Editing an Antibody Fv Against a CMP/dCMP-Type Deaminase Domain-Containing Protein

The target was a CMP/dCMP-type deaminase domain-containing protein: MNDQGKQFLKLAIEQAKKSVEQGGFPAGAVIVKDGKIVSKAVSIGFIHNDPSGHAETAAIREACKSLKTVNLEDAVMYESIECCVMCFSVAYWAGVSKIVYACKKTPEMVAKHYYEGTTNNLTLNNENNRQIELVFASEFEQESLKVIQDWESQGGFNKK

The starting Fv, numbered sequentially along each chain, was: VH: EVQLVQSGAEVKKPGSSVKVSCKASGGSFSGTIDNWVRQAPGQGLEWMGGIIPEFGSANYAQKFQGRVTITADESTSTAYMELSSLRSEDTAVYFCARLEFKDGKIKDIWGQGTMVTVSS VL: QSVLTQPPSASGTPGLRVTISCSGSSSNIGVYDVNWYQHLPGTAPKLLIHSNNKRASGVPDRFSGSKSGTSASLAISGLQSEDEADYYCAAYDSILDETVFGGGTKLTVL

The predicted pose of the binder on its target:
Amino acid sequence: MNDQGKQFLKLAIEQAKKSVEQGGFPAGAVIVKDGKIVSKAVSIGFIHNDPSGHAETAAIREACKSLKTVNLEDAVMYESIECCVMCFSVAYWAGVSKIVYACKKTPEMVAKHYYEGTTNNLTLNNENNRQIELVFASEFEQESLKVIQDWESQGGFNKK
Amino acid sequence: EVQLVQSGAEVKKPGSSVKVSCKASGGSFSGTIDNWVRQAPGQGLEWMGGIIPEFGSANYAQKFQGRVTITADESTSTAYMELSSLRSEDTAVYFCARLEFKDGKIKDIWGQGTMVTVSS
Amino acid sequence: QSVLTQPPSASGTPGLRVTISCSGSSSNIGVYDVNWYQHLPGTAPKLLIHSNNKRASGVPDRFSGSKSGTSASLAISGLQSEDEADYYCAAYDSILDETVFGGGTKLTVL
């Protein structure tokens, strides 16, 4: 990943920190097209009473509104944590070409109900008629995981 | 308090299979991971695999891939570990262990262990 | 060889402090939390430390854990004869997608 891609991924992690500051789940996303940031988002479901208001879906929605299109062909989504089935599928329908994520979905996260279930995005991707390039940026995993750990130490979903 | 009670000791012949049960007394499958860990004589603890019982989703150490099967039965609150094609080096004490994630806390619960002896 | 490396033995004097090291890599200890287990022969293992440095319920405050880079350490202060046991570090490894244990350290209290 080049230096510009690293900066975009760091920005997605910063969105995750901002999400926690606003009382949301520690997830952040940035949509980039033609080397330019088109949108960035935090988790907004609790603000809008919208169960689909995950950071990734919110970022894709905003990018499509901003560009006045439903097609984000050649766009790259940078995300602080591996997306769930819903957000992966929204990226698919939006025509996103590539997803770069800083933190893997783990069995512990599934057990804690941070994800709807056990579906592996690589398996889901291979079953679709169009594949999104999936890139795990392991050098950022510690930084992203720390945002989640800090949120958990504040009570996680039980935060008052 | 949740307790894990394992099935009794077994003596098996090489080439056969063993299935060890691990029954939970109370508690819920929600928010848990059940791990299987063994210790051969004179050796350390070795992770064999685990399961997320709520979802029935298991994963295995590569060393045991193809020989181990881990399952969970919610109706009986029981997890199972089956090891096939037994060899003498599979002689060990087999433990089930539950990590419980509730209210931001981690709780660790171990079964008493099951001795499996593989000999002719 | 174990993915996580521990000294095979350690010894300490009652009332003094002993430390047990655990060396890993950027795919395990460098990213994921370290747990420490105590194992007395003939019993089930017991969680002492989780989340690198947090004592499990009922564990005396003379047990402590720390982590730096790809290495972790268990410290036992005010060493007592009942602390004679085997001690294991454990962590998740993202390359293996497995939980990995250290080889264990047999602690003798003299």

All structures and binding effects described here were computed rather than measured.

The first mutant carried heavy E54S in CDR-H2, where the glutamate had hydrogen-bonded to target H113 and lain against it. With this edit in place, the binder was predicted to bind far worse than the starting design, which remained the reference. No reliable complex emerged. Serine was probably too short to replace the glutamate at the histidine ring.

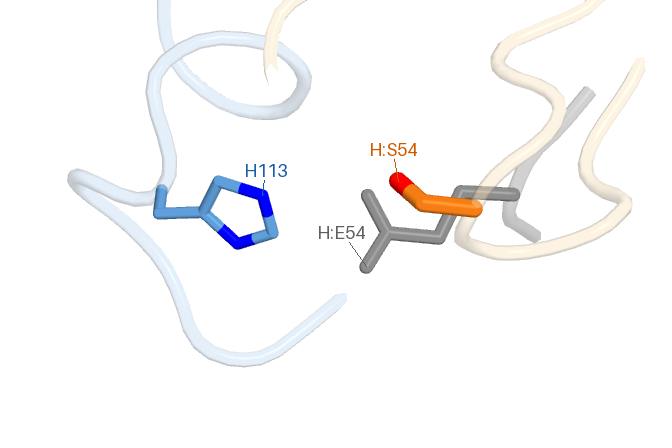
Heavy E54S is shown by target H113, with the old side chain gray, the new one orange and target residues blue. Dashes in these pictures mark polar contacts in a single prediction; the text goes by what most predictions agree on, which may be fewer bonds.

The second mutant combined light V31I and D97S. The valine, in CDR-L1, had rested on target E141 and Q142, while the aspartate, in CDR-L3, had formed a salt bridge with target K104. The pair was predicted to weaken binding. Isoleucine kept the valine's contacts, but serine made no lasting ones. The lost charge pair was the likelier cause, although neither edit was tested alone.

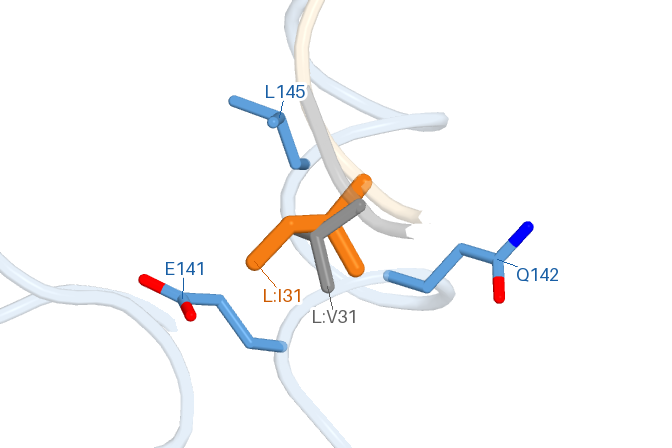
Light V31I is shown with target E141, Q142 and L145.

Next came heavy S57M, at a CDR-H2 serine lying against target T118, together with light V31H, at the valine on E141 and Q142. The computed verdict was destabilizing for binding. Methionine still met T118, while histidine traded the valine's packing for a hydrogen bond to the backbone of target S138. Heavy F55 gained contact with target H113, but light Y92 left target P107 and light S94 lost its backbone bond to K104, suggesting that the light chain sat less well.

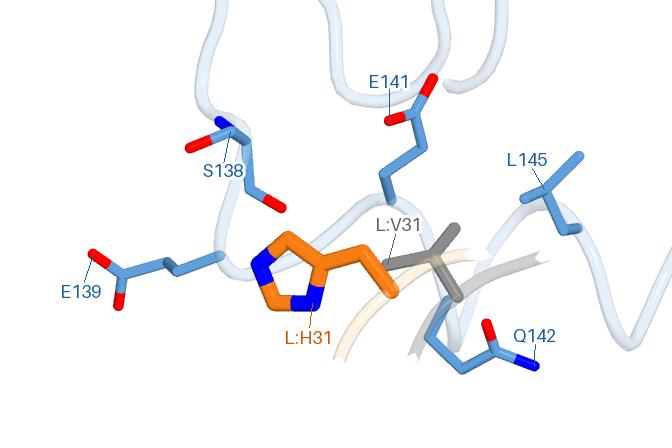
Light V31H is shown with target S138, E139, E141, Q142 and L145.

The fourth mutant joined heavy G31R, at a CDR-H1 glycine that only grazed target A111 and H113, with heavy S57E, at the serine on T118. Its predicted affinity rose above that of the reference, and it became the new reference. Arginine lay against H113 and hydrogen-bonded both to it and to the backbone of target K112, while glutamate kept the T118 contact. A long polar side chain plausibly reached partners that glycine could not, but either edit may have contributed.

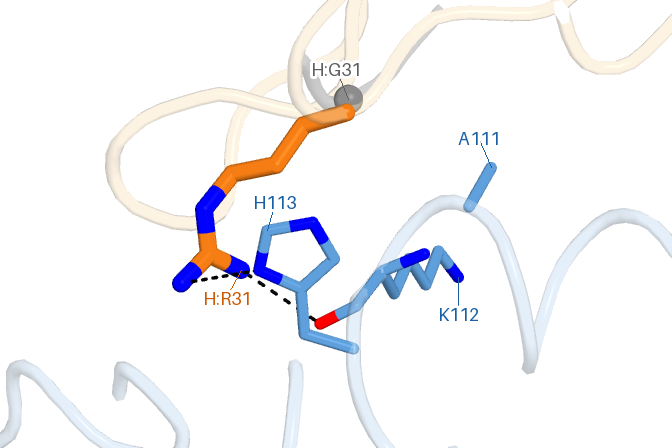
Heavy G31R is shown with target A111, K112 and H113.

Heavy T32M was then paired with light D33T. The threonine, in CDR-H1, had scarcely reached target A111, and the aspartate, in CDR-L1, had hydrogen-bonded to target Q149. With both edits, the binder was expected to bind far worse, and its placement became uncertain. Methionine may have crowded the heavy loop, or the new threonine may have failed to hold Q149.

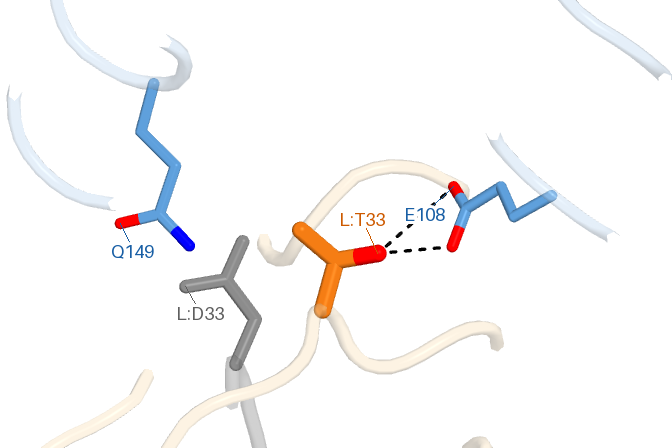
Light D33T is shown with target E108 and Q149.

The sixth mutant, heavy I33Q, replaced a CDR-H1 isoleucine nestled against P107, E108 and A111 on a target helix. This edit was predicted to weaken binding greatly, and no dependable complex was obtained. Proline and alanine offer a largely nonpolar surface, which probably suited a branched hydrocarbon better than an amide in need of hydrogen-bond partners.

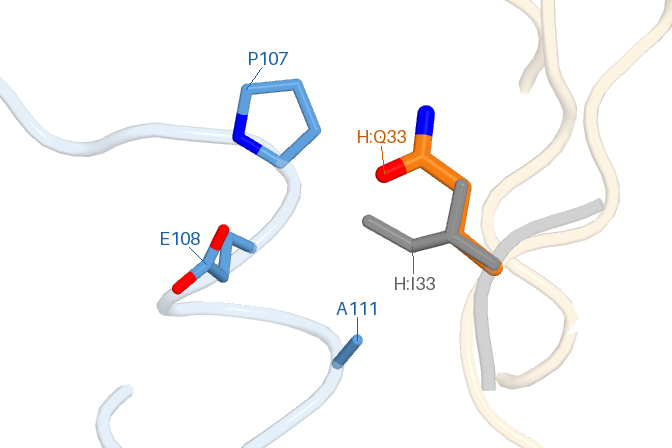
Heavy I33Q, laid onto the earlier design's pose, is shown with target P107, E108 and A111.

Heavy F55M altered the CDR-H2 phenylalanine that covered target V110, G117 and T118. The change was computed to be destabilizing for binding. Methionine touched the same residues, so the contacts alone did not explain the loss. A flat, rigid ring may have fitted over the glycine-containing loop more closely than a flexible chain.

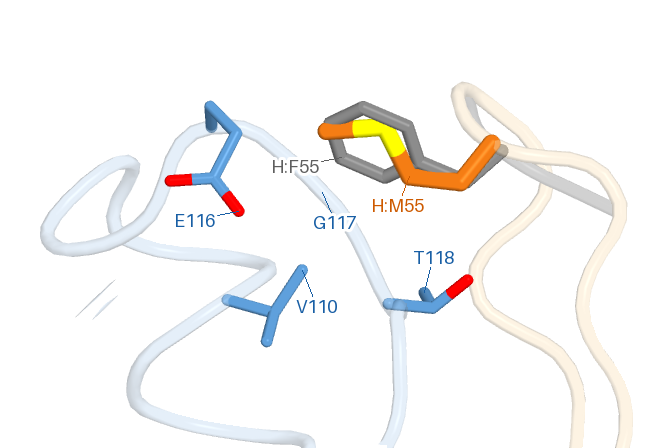
Heavy F55M is shown with target V110, E116, G117 and T118.

The eighth mutant combined heavy E54I, at the glutamate bonded to H113, with heavy F101Y, at a CDR-H3 phenylalanine lying on target E108, A111 and K112. Its predicted affinity sank far below that of the reference, with no trustworthy placement on the target. Isoleucine, which has no polar side-chain group, could not replace the bond to H113. That reading agreed with E54S, though the tyrosine's added hydroxyl may also have interfered.

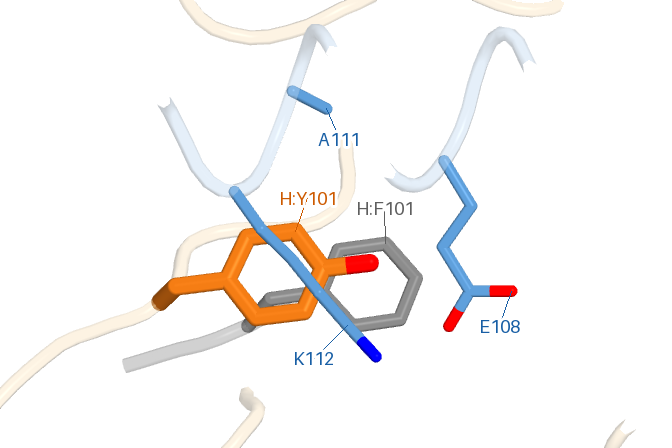
Heavy F101Y is shown with target E108, A111 and K112.

Heavy S30Y in CDR-H1 and light K54N in CDR-L2 followed. In the reference, the serine only brushed target H113, and the lysine target S153. With these edits, the binder was modelled as binding worse. Tyrosine settled against H113, and asparagine had no persistent partner. The contacts gave no clear reason for the decline, but an added contact evidently did not guarantee a better result.

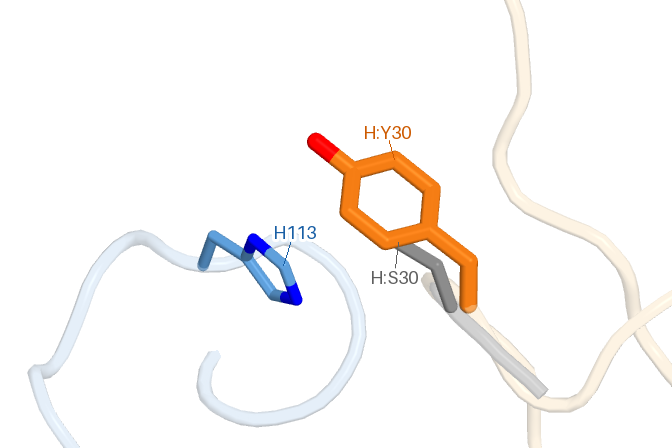
Heavy S30Y is shown with target H113.

The tenth mutant carried heavy L99T in CDR-H3 and light I29V in CDR-L1, at residues that had made no sustained contact with the target. The pair was predicted to strengthen binding, and this mutant became the reference. Neither new residue engaged the target either. However, light V31 now reached target L145, light Y92 met target T106, and light S94 hydrogen-bonded to E141. One or both of the smaller side chains may have let the loops settle differently.

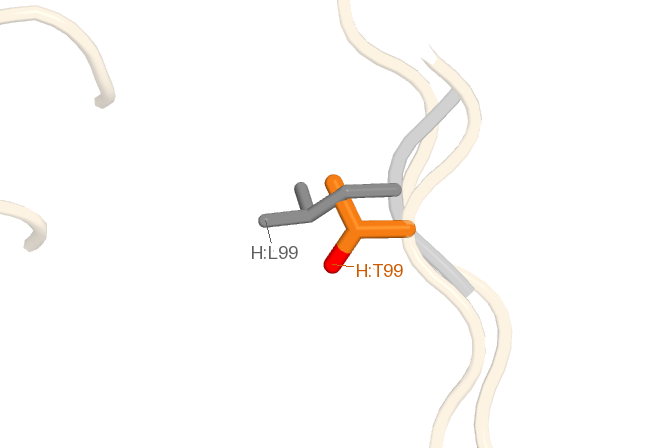
Heavy L99T is shown, with no target residue near enough to be drawn.

Heavy T32L was next combined with light S94D. The threonine had lain at the fringe of A111, while the CDR-L3 serine had bonded to K104 through its backbone and also to E141. The computed verdict was strongly destabilizing, and the complex could not be placed with confidence. Aspartate would have brought a negative charge close to E141, inviting repulsion. Yet both mutants that enlarged heavy T32 fared badly, so crowding there was also possible.

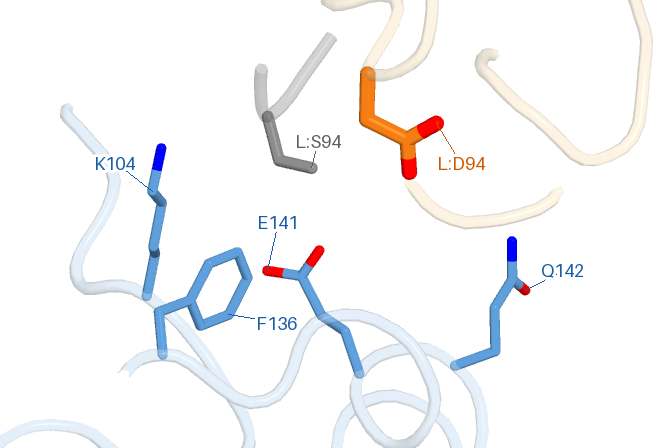
Light S94D is shown with target K104, F136, E141 and Q142.

The twelfth mutant paired light Y32G with light S94R. The CDR-L1 tyrosine had lain against target T106, E141 and L145 and hydrogen-bonded to E141, and the serine had bonded to K104 and E141. Predicted affinity stayed about level, and the reference was kept. Glycine merely skimmed Q149, light V31 lost L145, and light Y92 lost P107. Arginine, however, bonded with K104, lay along E141 and L145, and formed a salt bridge with E141. It appeared to take over much of the tyrosine's role, so gains and losses may have cancelled.

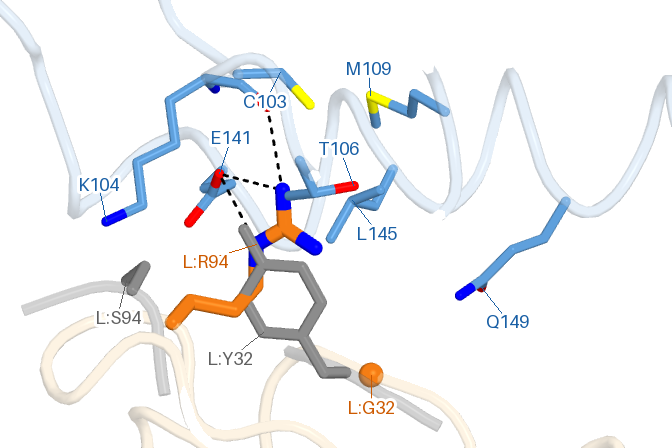
Light S94R and Y32G are shown with target C103, K104, T106, M109, E141, L145 and Q149.

Heavy R31Q replaced the arginine that engaged H113 and the K112 backbone. It was predicted to leave binding essentially unchanged and was not carried forward. Glutamine gave up the hydrogen bond to H113 but kept the one to K112 and rested on A111 and H113. Reach and a hydrogen-bond donor therefore seemed more relevant here than positive charge.

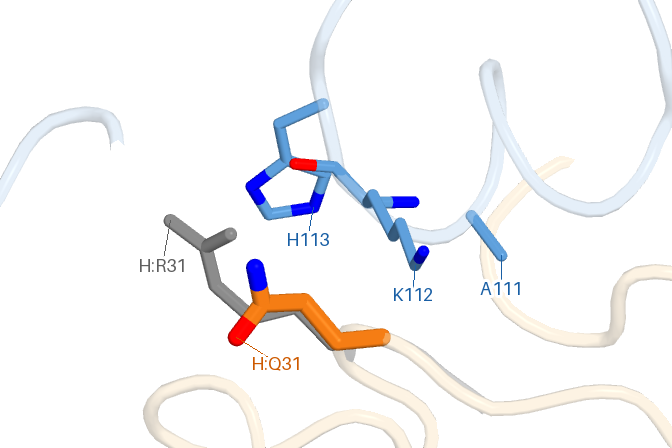
Heavy R31Q is shown with target A111, K112 and H113.

Heavy F55Y returned to the ring over V110, G117 and T118. The change was computed to be roughly neutral for binding, so phenylalanine stayed. Tyrosine made the same contacts, and its hydroxyl found no new partner. Set beside F55M, this supported a preference for an aromatic ring.

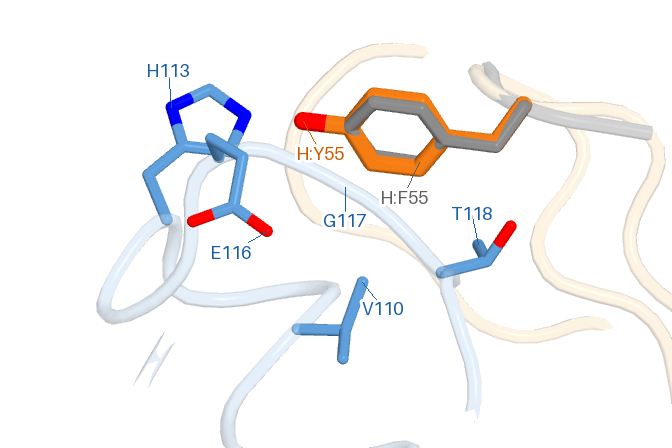
Heavy F55Y is shown with target V110, H113, E116, G117 and T118.

The fifteenth mutant, light S94N, changed only the serine bonded to K104 and E141. Its predicted affinity rose above that of the reference, which it replaced. Asparagine preserved both bonds and also reached target F136, although light V31 lost touch with L145. The neutral amide probably supplied extra surface while still donating a hydrogen bond to E141, something the similarly sized but charged aspartate could not do.

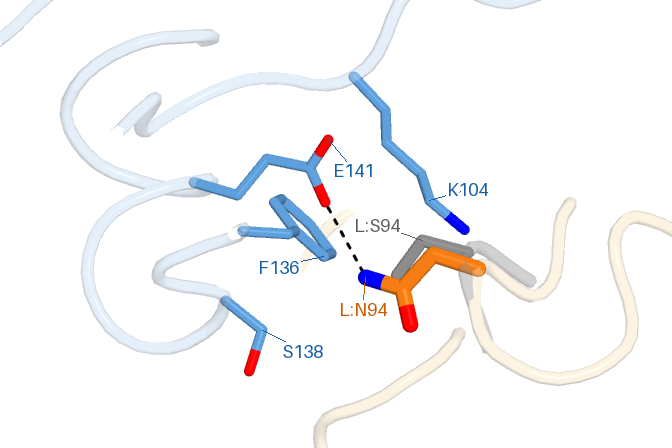
Light S94N is shown with target K104, F136, S138 and E141.

This mutant was the best overall, carrying heavy G31R, S57E and L99T and light I29V and S94N. It was predicted to bind far better than the starting design, with a confidently modelled interface.

Its sequence was: VH: EVQLVQSGAEVKKPGSSVKVSCKASGGSFSRTIDNWVRQAPGQGLEWMGGIIPEFGEANYAQKFQGRVTITADESTSTAYMELSSLRSEDTAVYFCARTEFKDGKIKDIWGQGTMVTVSS VL: QSVLTQPPSASGTPGLRVTISCSGSSSNVGVYDVNWYQHLPGTAPKLLIHSNNKRASGVPDRFSGSKSGTSASLAISGLQSEDEADYYCAAYDNILDETVFGGGTKLTVL

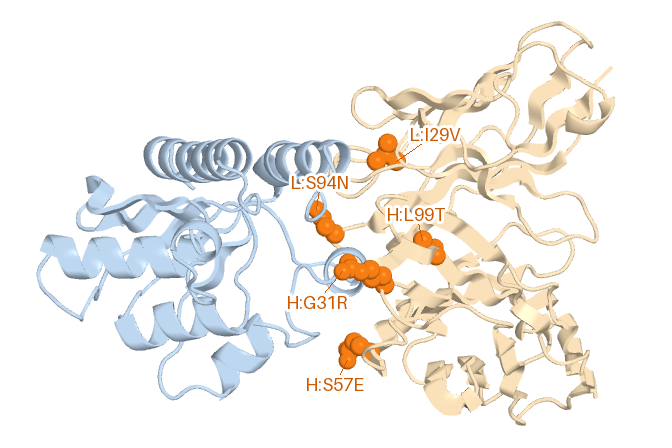
The whole final complex is shown with the target pale blue, the binder pale orange and the side chains that differ from the start as orange spheres.

On the heavy chain, the predictions favored nonpolar cover for the target helix from P107 to K112, supplied by I33, I52 and F101, though only I33 was tested alone. They favored an aromatic ring at heavy 55 over target V110, G117 and T118, and long polar side chains around target H113, with glutamate at heavy 54 and arginine or glutamine at heavy 31.

On the light chain, they favored a neutral amide at position 94, between target K104, F136 and E141. The best design also kept light D97 paired with K104, D33 bonded to Q149, V31 against E141 and Q142, and Y32 against E141 and L145, and it had smaller residues at heavy 99 and light 29. All of these were tested only in pairs.

The clearest things to avoid were a short side chain at heavy 54, a polar one at heavy 33 and loss of the ring at heavy 55. Less certainly, the predictions argued against bulk at heavy 32, an acid at light 94 and removal of the light-chain aspartates facing K104 and Q149.